A minibinder against tRNA-specific adenosine deaminase

The surface this minibinder covers on the tRNA-specific adenosine deaminase of Deferribacterales runs along the enzyme's first helix, across a neighbouring strand and onto another helix. It is acidic at the amino terminus, hydrophobic where helix meets strand, and largely basic beyond.

Target sequence: MDDIDLLFMKKTIQVAKRALKYDDVPIGAIVVMDGKIIASGYNRKKTTKNPLDHAEIIAMKKAARKIGDWRLNNCVLYSTLEPCIMCAGAILHYRIKRVVFGTLEPKFGGVVSNDRIFDIKTLNHRVEYEFGFFEEEIKGMMRDFFKKVRGKMC

Starting binder, 76 residues: GLMRIALKLLAFFWGDEEAFREAIRLARRMYRRSKDPRERERLRRIMNFGKVEHLARERGLEDQDDEDLYDEVEVV

All structures and all effects on binding described here are computed, not measured. Each mutant is made from, and compared with, the best design so far, called the parent.

The first mutant is M3->R + I46->M. M3, in the binder's first helix, rests against target D3 and L6, while I46, in its third, touches target L7. The modelled interface improves, and the mutant becomes the parent. R3 hydrogen bonds through its backbone to target D3, and M46 reaches target D3, I4 and L7, although binder R42 loses its salt bridge to target D2. Either added charge near the acidic terminus or wider packing could be responsible.

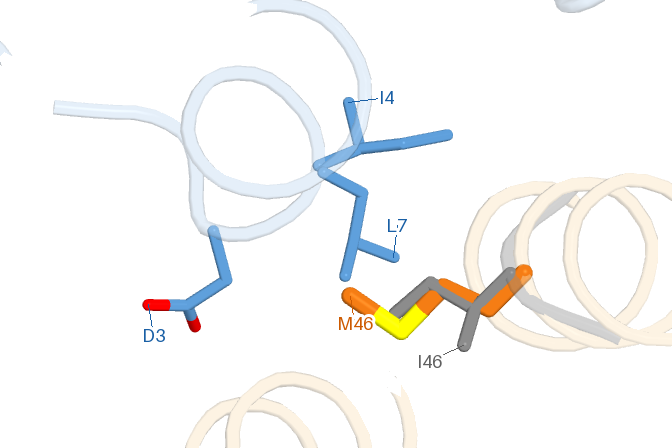
I46->M beside target D3, I4 and L7, with the old side chain gray, the new one orange and target residues blue. Only one of the repeated predictions is pictured each time, with dashes for its possible hydrogen bonds; the text counts only contacts that most of the models share.

L9->F alters a first-helix leucine lying against target L7. The ranking hardly moves, and the parent stays. Phenylalanine meets the same residue, and binder R42 regains its bridge to target D2, but the larger ring finds no additional partner.

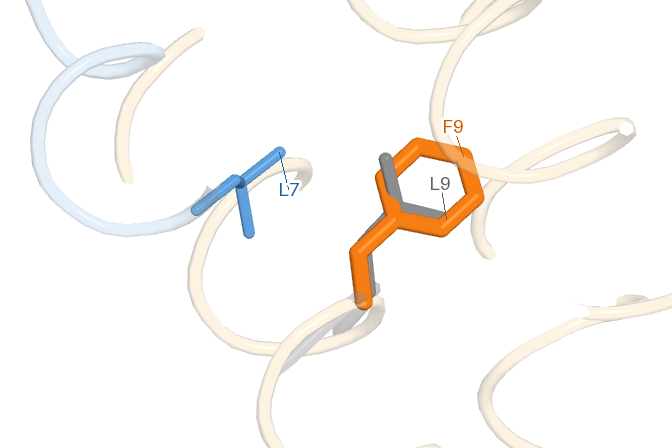
L9->F beside target L7.

R42->Y replaces a third-helix arginine that only grazes target D2 in the parent. This mutant comes out far behind in the prediction. Tyrosine lies against and hydrogen bonds to target D2, D3 and I4, while binder M46 loses target D3. The added contacts do not explain the drop, which may reflect the removal of positive charge beside an acidic patch.

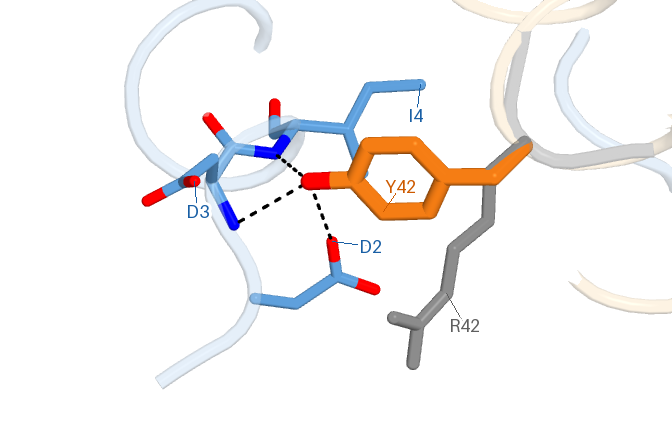
R42->Y beside target D2, D3 and I4.

E53->D + D65->L changes two acidic residues. Binder E53, in the third helix, pairs with target K11; loop residue D65 forms salt bridges with target R18 and K62 and a hydrogen bond with target S40. The mutant ranks far lower and cannot be placed reliably on the target. Shortening one carboxylate's reach and removing the other could each disrupt charge pairing.

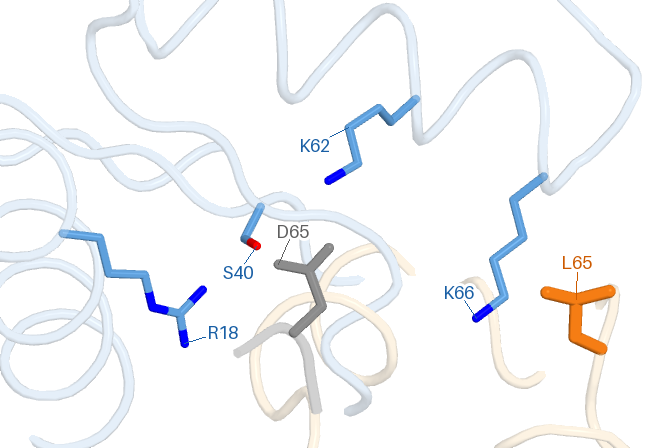
D65->L, overlaid on the parent's pose, with target R18, S40, K62 and K66.

R3->N exchanges the arginine whose backbone hydrogen bonds to target D3. The modelled interface deteriorates. Asparagine keeps that bond, but binder M46 loses contact with target D3 and I4. A long, positive side chain probably suits the acidic terminus better than a short, neutral one.

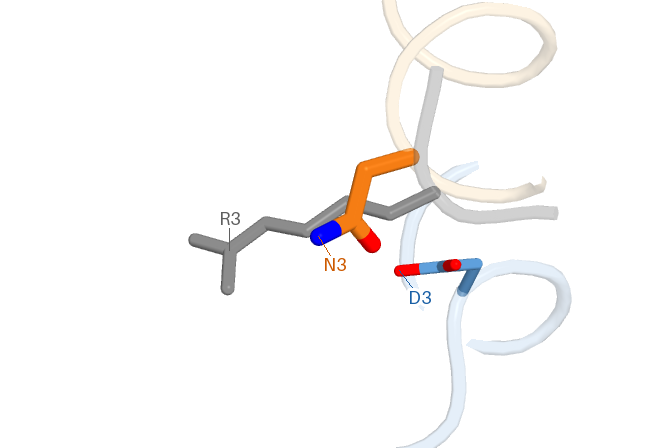
R3->N beside target D3.

In the binder's fourth helix, Y70->I replaces a ring that lies over target strand residues K36 and I37. The prediction puts it far behind, with no dependable binding mode. A short, branched side chain may be unable to cover the strand as tyrosine does.

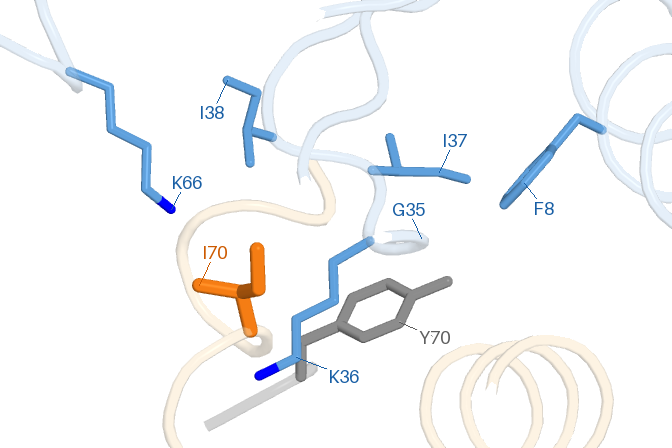
Y70->I with target F8, G35, K36, I37, I38 and K66.

F49->M concerns a third-helix residue nestled among target L7, F8 and K11. It ranks far lower, and the binder's placement becomes uncertain. Methionine is hydrophobic too, so the patch seems to require the shape or rigidity of the ring as well.

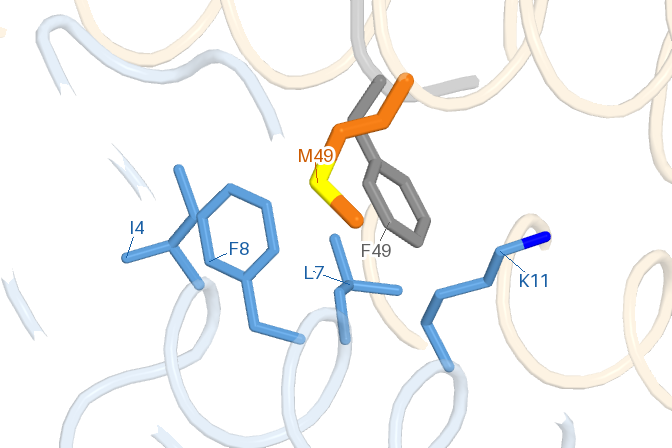
F49->M with target I4, L7, F8 and K11.

E62->Q neutralizes a loop residue whose backbone hydrogen bonds to target R18. The modelled interface deteriorates sharply. That bond survives, so the contacts offer no explanation; weaker long-range attraction to the basic surface is one possibility.

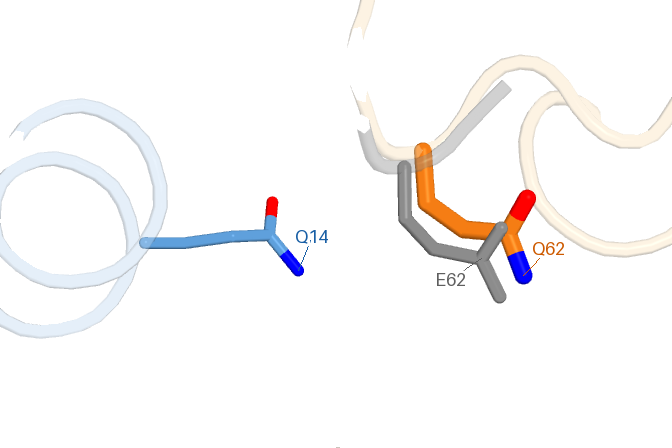
E62->Q near target Q14.

In F49->Y + Q64->E, the ring against target L7, F8 and K11 acquires a hydroxyl, and a loop residue bonded through its backbone to target R18 acquires a charge. The pair comes out far behind in the prediction, without a trustworthy docked structure. Burying a hydroxyl could be costly, though this mutant alone cannot separate the replacements.

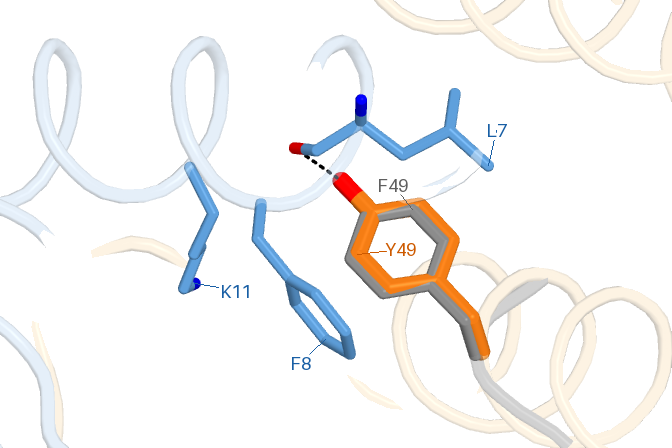
F49->Y with target L7, F8 and K11.

R45->I replaces a third-helix arginine that leans on target D34 and G35. The mutant ranks far higher and becomes the parent. Isoleucine keeps target G35 and reaches target I4 and F8, a hydrophobic patch that probably prefers it to a charged group. Nearby, binder R3 bonds to the backbone of target M1, and binder R42 pairs with target D2 and touches target I4. Binder M46 gives up target D3 and I4, and binder D63 loses a backbone bond to target R18.

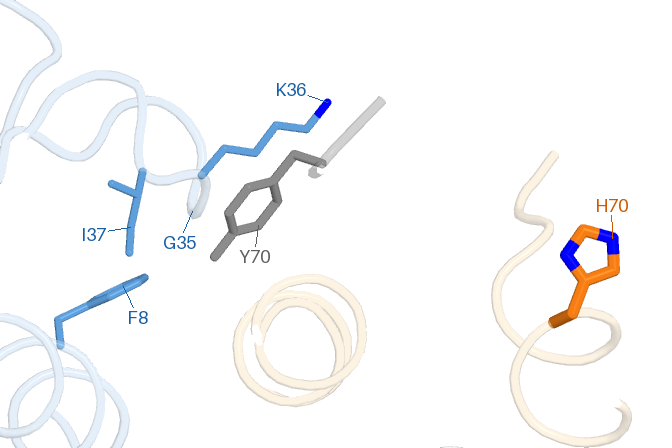
Y70->H, overlaid on the parent's pose, with target F8, G35, K36 and I37.



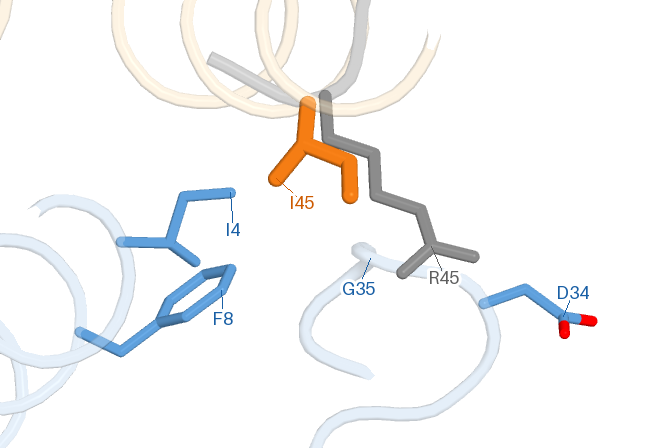
R45->I with target I4, F8, D34 and G35.

Immediately before R45->I in the series, and made from the parent that still carries R45, comes Y70->H, which changes the ring over target K36 and I37. It ranks far lower, has no reliable placement and is not carried forward. As with isoleucine, a smaller side chain probably covers too little of the strand.

From the parent carrying I45, L10->F enlarges a first-helix residue in contact with target L7, K10 and F134. The modelled interface deteriorates markedly. The ring adds target L6, and binder M46 and F49 gain contacts, but binder A6 loses target D3 and the distant binder E67 loses target I37 and A39. The extra bulk may shift the whole binder.

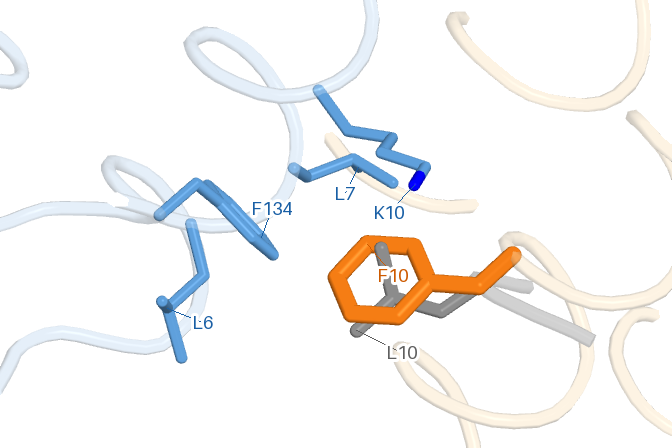
L10->F with target L6, L7, K10 and F134.

F49->W puts a larger ring where phenylalanine meets target L7, F8 and K11. It comes out behind in the prediction. Tryptophan retains target L7 and F8 but not K11, and contacts at the terminus rearrange, with binder R3 leaving target M1 and D3 for D2. Together with the other mutants here, this suggests a site best fitted by a plain phenyl ring.

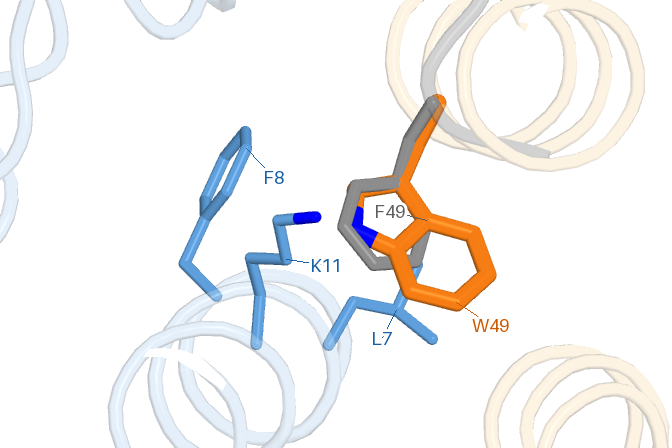
F49->W with target L7, F8 and K11.

R42->S shortens the arginine that now pairs with target D2 and touches target I4. This mutant ranks lower. Serine only brushes target I4, and binder R3 loses its bond to target M1, although binder M46 recovers target D3 and I4. As with tyrosine, the missing positive charge is a likely cause.

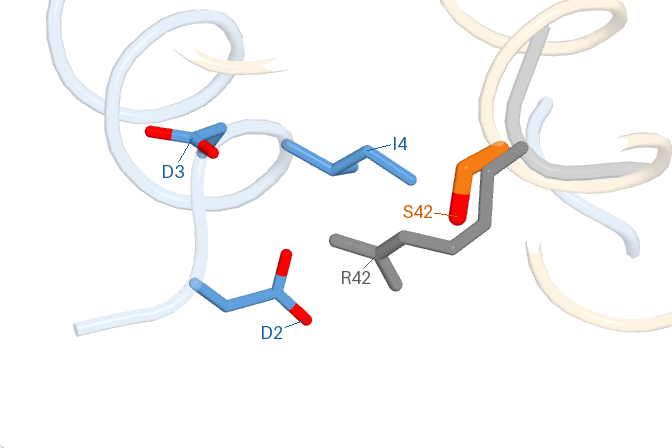
R42->S beside target D2, D3 and I4.

Q64->E, now on its own, alters the loop residue whose backbone bonds to target R18. The prediction leaves it about level with the parent, which stays. The bond persists, as a main-chain contact readily can. Although the parent has since changed, this points to F49->Y as the likelier liability in the earlier pair.

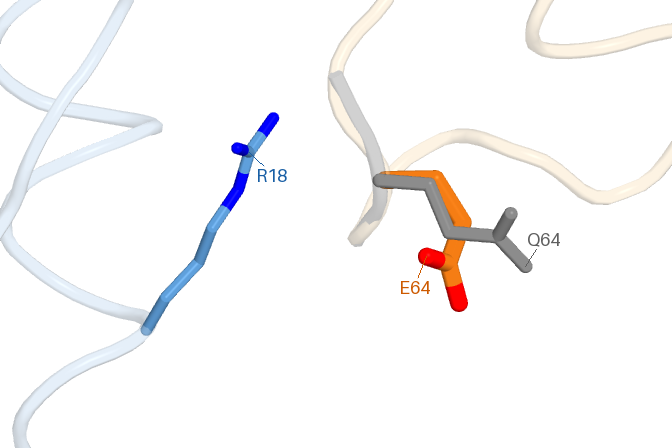
Q64->E beside target R18.

D63->V replaces a loop aspartate in marginal contact with target R18. The mutant ranks far lower, and no convincing complex emerges. So slight a contact does not explain this; the charge may matter, or branched valine may distort the loop.

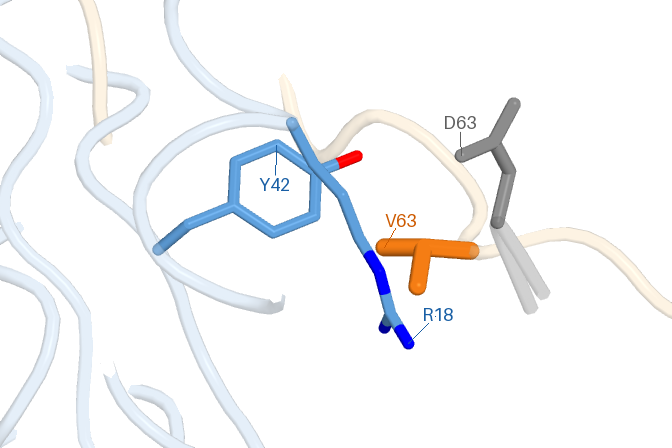
D63->V, overlaid on the parent's pose, with target R18 and Y42.

W14->D exchanges a first-helix tryptophan that scarcely reaches target K10. The modelled interface improves, and the replacement is kept. Aspartate forms a salt bridge with that lysine, which probably outweighs the contact lost between binder F13 and target Q14.

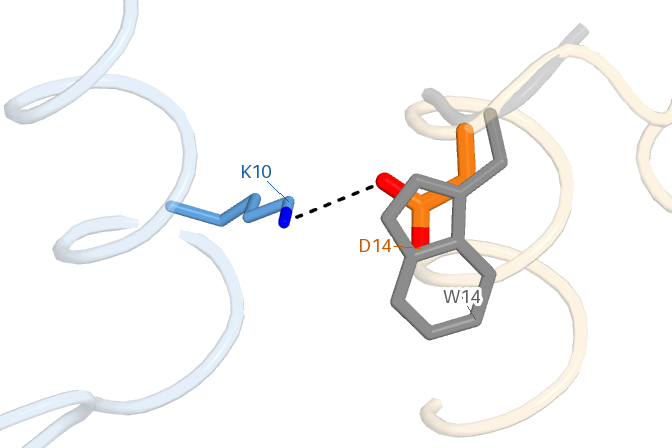
W14->D beside target K10.

The best design of the series carries M3->R + W14->D + R45->I + I46->M and comes out far ahead of the start in the prediction, with a confidently modelled interface.

Final sequence: GLRRIALKLLAFFDGDEEAFREAIRLARRMYRRSKDPRERERLRIMMNFGKVEHLARERGLEDQDDEDLYDEVEVV

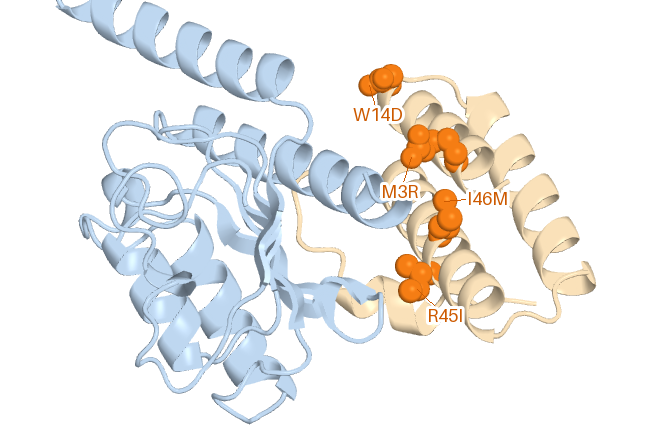
The final complex, with the target pale blue, the binder pale orange and side chains that differ from the start as orange spheres.

Against this target, the predictions favor a closely fitted hydrophobic centre: binder L10, I45, M46 and F49 over target I4, L7 and F8, with binder Y70 covering the strand at target K36 and I37. Around it they favor complementary charge. Binder R3 and R42 face the acidic terminus, binder D14 and E53 pair with target K10 and K11, and an acidic binder loop containing E62, D63 and D65 faces target R18, K21 and K62.

They disfavor extra bulk at binder position 10, arginine at 45, departures from phenylalanine at 49, smaller side chains at 70, and loss of charge at 3, 42, 62 or 63. Binder positions 9 and 64 tolerate the replacements tried. Added contacts alone are a poor guide to predicted binding, which appears to depend more on whether each side chain matches its patch in shape and charge.